# Nanobody changes against a YdhG-like domain-containing protein

The binder, a 126-residue nanobody, covered a mostly helical surface of a YdhG-like domain-containing protein. This patch joined a helix near the target's N terminus to a loop and helix near its C terminus, mixing hydrophobic side chains with polar and charged ones. All structures and binding effects described here were computed, not measured.

Target sequence: MQTPQTIQDYISQFPQDIQIILENIKKLISETNPQLTQSINYGIPTFKHKGKNFVHFGAFKDHIGFFPGPKTIEKFKSDLQDFKISKGTIQFSLDKKIPYDLIQKIVDYKNKEEAK

Starting binder: QVQLVESGGGLVQAGDSLRLSCAASGRTSSIYLVAWFRQAPGKEREFVAAILWSGGTTYYADSVRGRFTISKDNAKNTVNLRMNSLKSEDTAIYYCAAVTSRYINSLSKTSEYDYWGQGTQVTVSS

Folding the sequences together gives this model.
Amino acid sequence: MQTPQTIQDYISQFPQDIQIILENIKKLISETNPQLTQSINYGIPTFKHKGKNFVHFGAFKDHIGFFPGPKTIEKFKSDLQDFKISKGTIQFSLDKKIPYDLIQKIVDYKNKEEAK
Amino acid sequence: QVQLVESGGGLVQAGDSLRLSCAASGRTSSIYLVAWFRQAPGKEREFVAAILWSGGTTYYADSVRGRFTISKDNAKNTVNLRMNSLKSEDTAIYYCAAVTSRYINSLSKTSEYDYWGQGTQVTVSS
């Protein structure tokens, strides 16, 4: 596995339909709060707010992994019934449409919580 | 609310170059991505190349990678397709298409594009 230096470097290594999905998620998060900064942590795209991890995301063999953290997942449990989840992770299958509206809701919620 | 107008098509010889332009007007700030598609006689429209409106990241179909270059002229709100080393199989009507105000899951699905130009014919003779 390569060790990308930027989110753009990470995205560029994938097939183009995966790249556009990752670009969509990147744009969605960055537009929610312009003060979020971009990095690579644990080998995957990471947004940070004031030095703290805000969310992670990445492409895997058969899904997109979205990592909003366990407290956020707990809050959204009823909305996540159709998705494979773990303690801090949601999987969005690549055989299905990526639920950008749901991702937006999660990111908006987390942004509001970080502002408190 | 976006209008797209293609220009630059024509008849050329195999091996020649040609430059297509797609002029965008209207609410161009709402554009997320612009793509070129092409349709040969008796075939479905197929993806050629795309460019993100902001940031300028580009994408290419395998059949044109290395020969075609997509670019954006920010001052003119124009997306250009420079086609080098043209082959007879590049003969098609070329269409400009745009996505606005939403995200797409596939570059190649025509149903994901909100606005389309009228098309410009490119004919490559051997």
């Amino acid at each position: 596995m390569q060790t990308p230096q930027t989110i753009q470097d990470y995205i560029s290594q994938f097939p183009q339909d995966i790249q556009i999905i990752l670009e969509n998620i990147k744009k969605l998060i960055s537009e929610t709060n312009p003060q979020l900064t971009q990095s690579i942590n644990y080998g995957i795209p990471t947004f940070k707010h004031k030095g703290k991890n805000f969310v992670h995301f990445g492409a895997f063999k058969d899904h997109i992994g979205f990592f909003p953290g366990p407290k956020t997942i707990e809050k959204f449990k009823s909305d996540l019934q159709d998705f494979k989840i773990s303690k801090g992770t949601i999987q969005f299958s690549l055989d299905k449409k990526i639920p950008y509206d749901l991702i937006q809701k999660i990111v908006d919620y987390k942004n509001k919580e970080e502002a408190k | 609310q976006v209008q797209l107008v293609e220009s630059g098509g024509g008849l050329v010889q195999a091996g020649d170059s040609l430059r297509l332009s797609c002029a965008a007007s209207g609410r161009t700030s709402s554009i997320y991505l612009v793509a070129w598609f092409r349709q040969a006689p008796g075939k479905e429209r197929e993806f050629v190349a795309a460019i993100l409106w902001s940031g300028g990241t580009t994408y290419y179909a395998d059949s044109v990678r290395g020969r075609f270059t997509i670019s954006k002229d920010n001052a003119k709100n124009t997306v250009n397709l420079r086609m080098n080393s043209l082959k007879s199989e590049d003969t098609a009507i070329y269409y400009c298409a745009a996505v606005t105000s939403r995200y797409i899951n596939s570059l190649s699905k025509t149903s994901e594009y909100d606005y389309w130009g009228q098309g410009t014919q490119v004919t490559v003779s051997s």

Numbering is sequential along each chain, with no antibody scheme, and residues are the binder's unless marked as the target's. Each variant was built from and compared with the template, the best design up to that point.

## L52->W and T57->P

Following L52->W and T57->P in CDR2, the binder was predicted to bind more strongly, and it became the template. L52 had rested against target E23, whereas the broad tryptophan ring spanned target I20, E23, N24 and K27. P57 met target E23, where threonine had made no steady contact. S54 and the G55 backbone gained hydrogen bonds to target K27, although Y32 lost its bond to target N24. Fuller coverage of the helix probably helped, but this variant did not separate the changes.

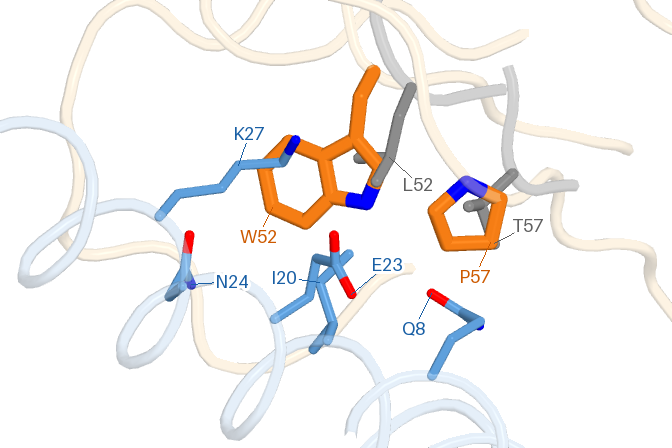
L52->W and T57->P near target I20, E23, N24 and K27, with old side chains gray, new ones orange and target residues blue. Here and below, any dashes link polar atoms that lie close in one sampled model; the text follows the consensus of the predictions, so the two can differ.

## L33->Y, W52->L and Y59->I

When L33->Y, W52->L and Y59->I were tried, modelled binding dropped sharply, and the binder could not be placed reliably. L33 in CDR1 had only grazed target I20, but Y59 in CDR2 had lain across target Q16, Q19 and I20. Removing the rings at 52 and 59 plausibly cost much of the packing on the helix.

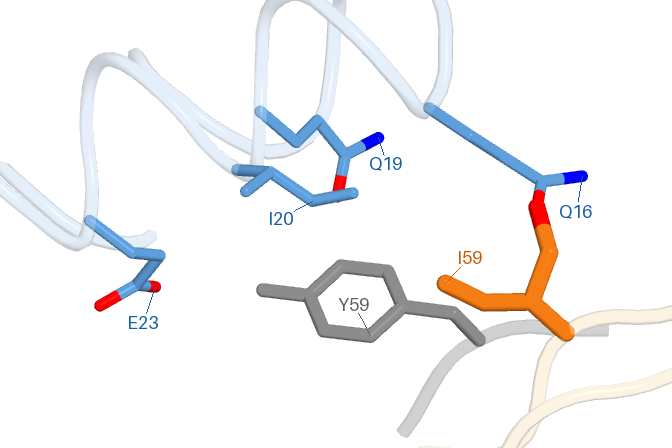
Y59->I near target Q16, Q19, I20 and E23.

## Y103->L

The predicted grip of the Y103->L variant tightened, making it the template. This CDR3 tyrosine had touched target Y100 and hydrogen-bonded to target D101, while leucine only brushed target K97 and Y100. These contacts did not explain the gain.

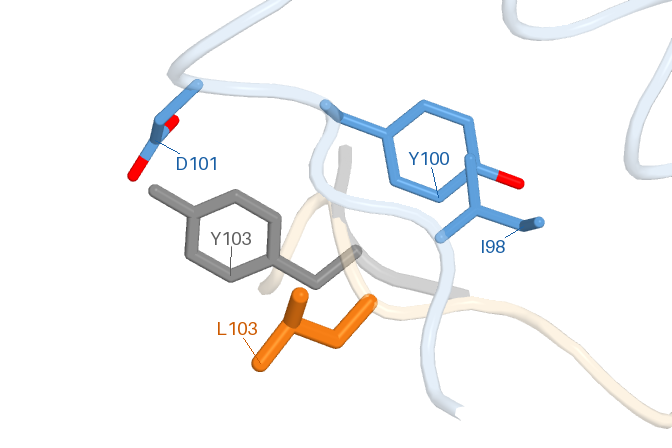
Y103->L near target I98, Y100 and D101.

## N105->L

With N105->L engineered into CDR3, the target was expected to find the binder a looser partner. Asparagine had touched target K97 and hydrogen-bonded to the backbone of target K96. Leucine, whose side chain cannot make that bond, leaned on target Y100 instead. The binder also shifted, loosening CDR2: W52 left target N24 and K27, and S54 lost its bond to target K27.

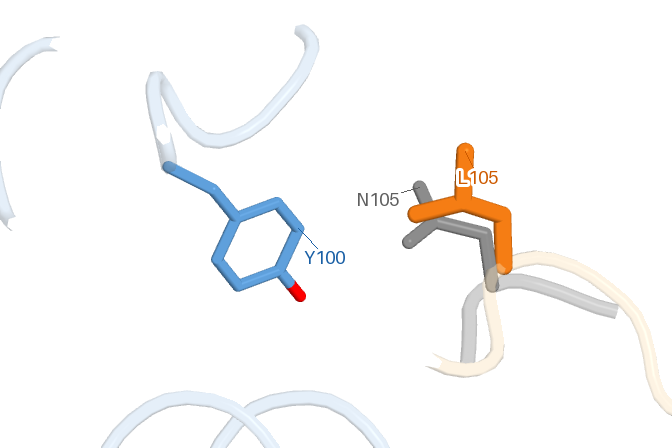
N105->L near target Y100, with the old binder laid onto the new pose.

## G55->R, Y59->H and L103->P

Together, G55->R, Y59->H and L103->P left predicted binding far less tight, with no dependable pose. Arginine added bulk and positive charge where the G55 backbone had bonded to target K27, histidine shrank the ring at 59, and proline constrained CDR3. Any of these could have contributed.

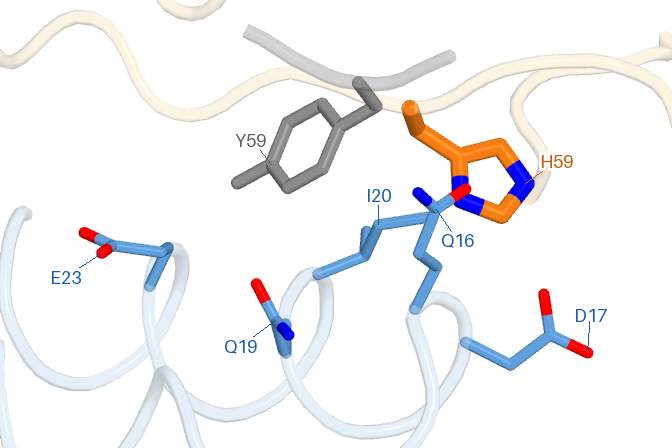
Y59->H near target Q16, Q19 and I20.

## P57->T

As far as computed binding went, P57->T was strongly detrimental. Threonine hydrogen-bonded to target E23, against which proline had packed, but the binder moved and the same W52 and S54 contacts were lost. Proline restricts the backbone, so it may have held CDR2 in a shape worth more than the new bond.

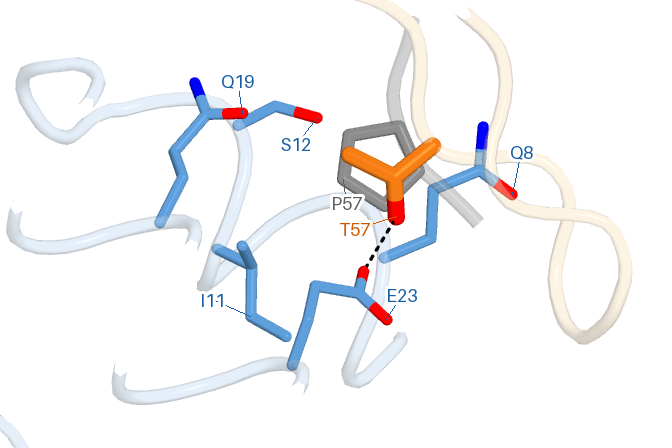
P57->T near target Q19 and E23, with the old binder laid onto the new pose.

## G55->L, L103->H and N105->Y

Following G55->L, L103->H and N105->Y, the binder was predicted to bind more strongly, and all three changes entered the template. L55 kept the backbone bond to target K27, and H103 only skimmed target Y100 and D101. Y105 gave up asparagine's hydrogen bond but lay against target K97, I98 and Y100. Its ring may have covered this loop and helix better than leucine had, though no change could be credited alone.

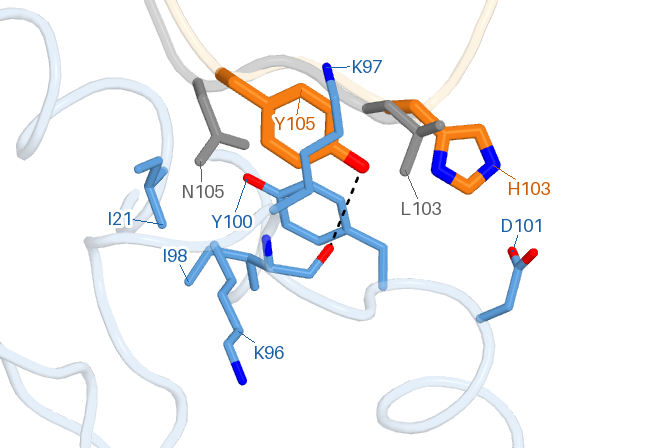
N105->Y and L103->H near target K97, I98, Y100 and D101.

## Y59->S and H103->L

When Y59->S and H103->L were tried, modelled binding held roughly steady, and the template was kept. S59 replaced the tyrosine's broad packing with a hydrogen bond to target Q16, while L103 settled against target N24, K27, L28 and Y100. The binder shifted, again shedding W52 and S54 contacts, and Y32 gained contacts with target E23 and N24.

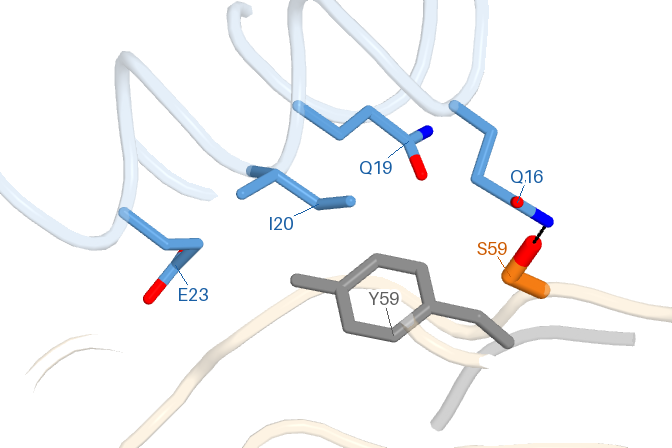
Y59->S near target Q16, Q19, I20 and E23.

## Y59->S

The predicted grip of the variant with Y59->S alone loosened greatly. Serine bonded to target Q16 but no longer reached target Q19 or I20, and CDR2 slipped as before. The ring's packing therefore seemed important, at least with histidine at 103.

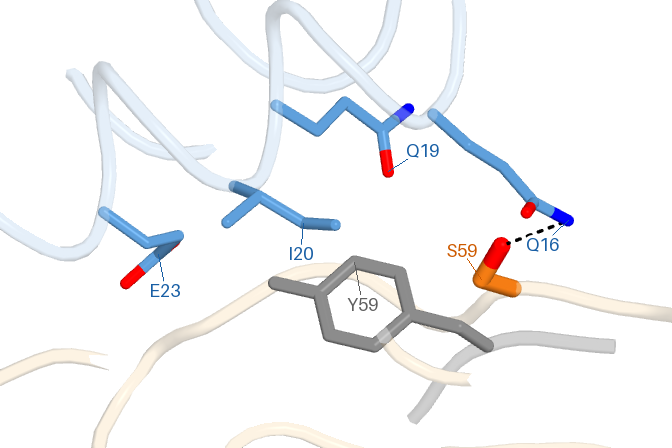
Y59->S beside target Q16, Q19, I20 and E23.

## Y59->D and R102->K

With Y59->D and R102->K engineered in, the binder was expected to be a far looser partner, and no trustworthy pose emerged. R102 in CDR3 had packed against target L28 and Y100, formed a salt bridge with target E31 and bonded through its backbone to target N24. Lysine kept the charge with less reach, while aspartate swapped a ring for a charge beside hydrophobic target I20. Either could have been costly.

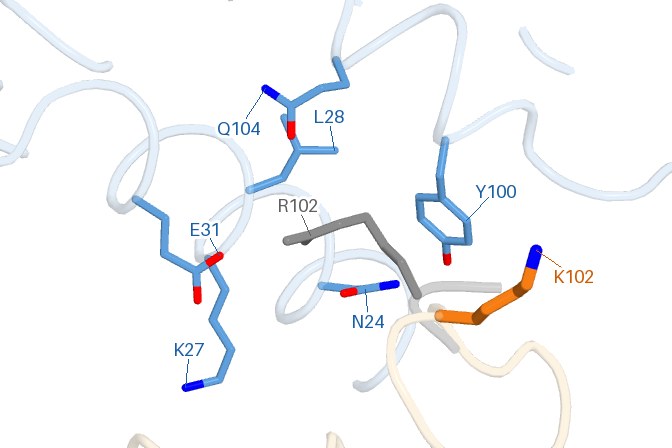
R102->K near target N24, L28, E31 and Y100, with the variant laid onto the template's pose.

## H103->L

By prediction, H103->L alone left the binder holding the target much less tightly. Leucine nestled against target N24, K27, L28 and Y100, whereas histidine had hardly touched the target, but the pose shifted and W52 and S54 lost contacts. Y59->S and H103->L were thus each damaging alone yet about neutral together, which the contacts did not explain.

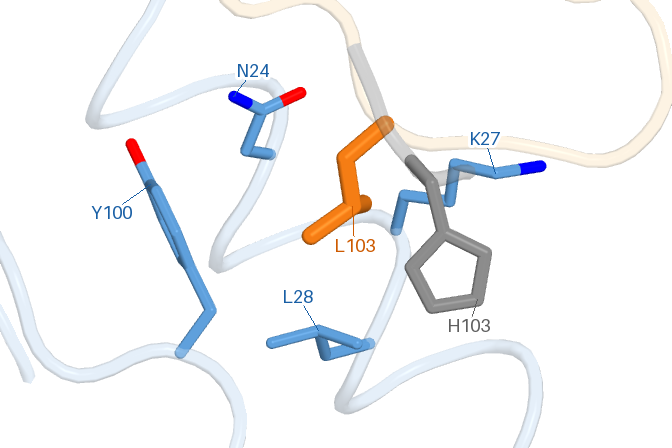
H103->L near target N24, K27, L28 and Y100, with the old binder laid onto the new pose.

## L55->G and H103->L

As far as predicted binding went, L55->G with H103->L was detrimental. L103 again packed into the target in a shifted pose, and G55 lost the backbone bond to target K27, merely grazing target Q8. The setback was smaller than with H103->L alone, suggesting that leucine at 55 was not helpful in every setting.

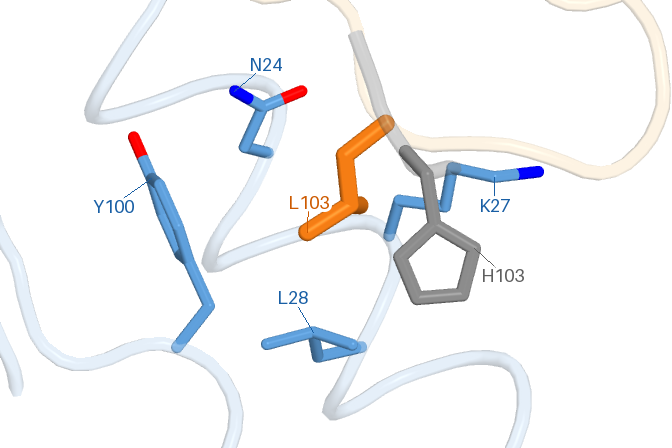
H103->L beside target N24, K27, L28 and Y100, with the old binder laid onto the new pose.

## P57->T, Y59->S and Y105->N

Following P57->T, Y59->S and Y105->N, the binder was predicted to bind far more weakly, and its placement was uncertain. Small polar side chains replaced rings that had packed on target E23, on target Q16, Q19 and I20, and on target K97, I98 and Y100, probably weakening both sides of the site.

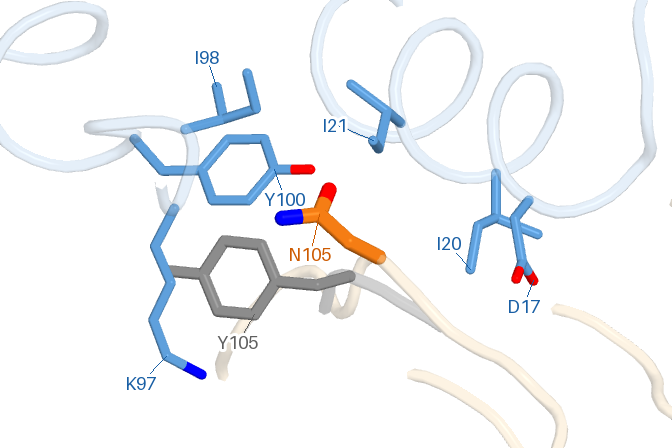
Y105->N near target K97, I98 and Y100, with the variant laid onto the template's pose.

## P57->T on the template with L55, H103 and Y105

When P57->T was tried alone on this template, modelled binding fell steeply. Without proline against target E23, no reliable pose was found, consistent with a role in shaping CDR2.

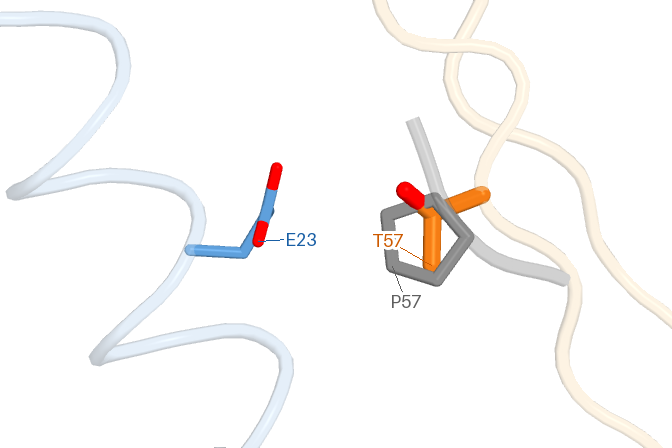
P57->T near target E23, with the variant laid onto the template's pose.

## P57->T and Y59->S

The computed grip of the variant combining P57->T and Y59->S loosened greatly, leaving no credible pose. Both rings had rested on the target's N-terminal helix, and unlike H103->L, P57->T did not offset serine at 59.

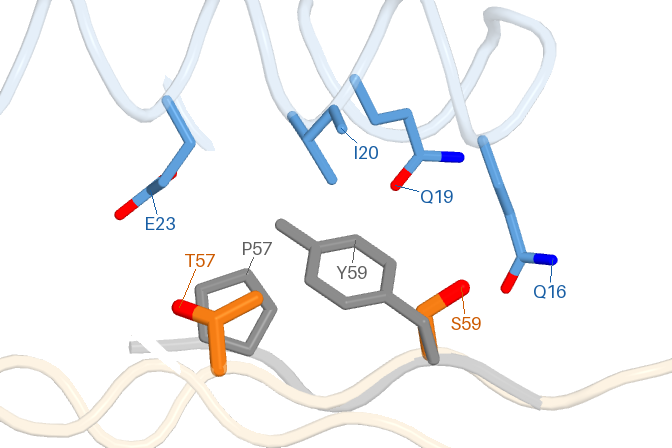
Y59->S and P57->T near target Q16, Q19, I20 and E23, with the variant laid onto the template's pose.

## R102->W

With R102->W engineered in, the target was expected to find the binder a much looser partner, and the pose was unresolved. Tryptophan could not replace arginine's salt bridge to target E31, and its rigid bulk may have fitted poorly against target L28 and Y100.

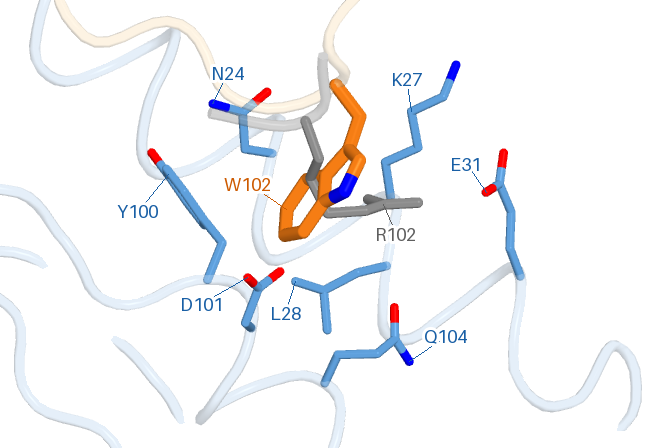
R102->W near target N24, L28, E31 and Y100.

## The final design

The best design carried L52->W, G55->L, T57->P, Y103->H and N105->Y. It was predicted to bind far better than the start, with a confidently modelled interface.

Final binder: QVQLVESGGGLVQAGDSLRLSCAASGRTSSIYLVAWFRQAPGKEREFVAAIWWSLGPTYYADSVRGRFTISKDNAKNTVNLRMNSLKSEDTAIYYCAAVTSRHIYSLSKTSEYDYWGQGTQVTVSS

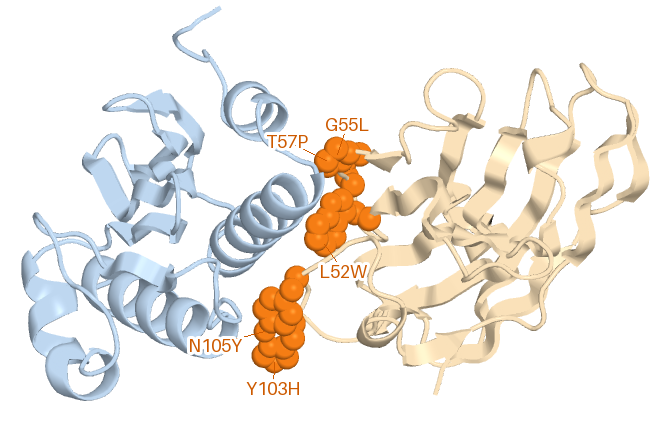
The whole final complex, with the target pale blue, the binder pale orange and side chains that differ from the start as orange spheres.

## What this target wants from a binder

The predictions favored rings along the target's N-terminal helix: tryptophan at 52 across target I20, E23, N24 and K27, proline at 57 against target E23, and tyrosine at 59 over target Q16, Q19 and I20. In CDR3, they favored arginine at 102, pairing with target E31. Tyrosine at 105, against target K97, I98 and Y100, was favored as a set with L55 and a lightly touching H103. I104 and L107 also packed on target I20 but were never varied.

The predictions argued against threonine at 57, tryptophan at 102 and, in most settings, small polar residues at 59. Leucine at 103 helped an earlier template but hurt the final one as a single change, so it needed judging in context. New contacts seldom made up for a shift that pulled W52 and S54 away from target K27.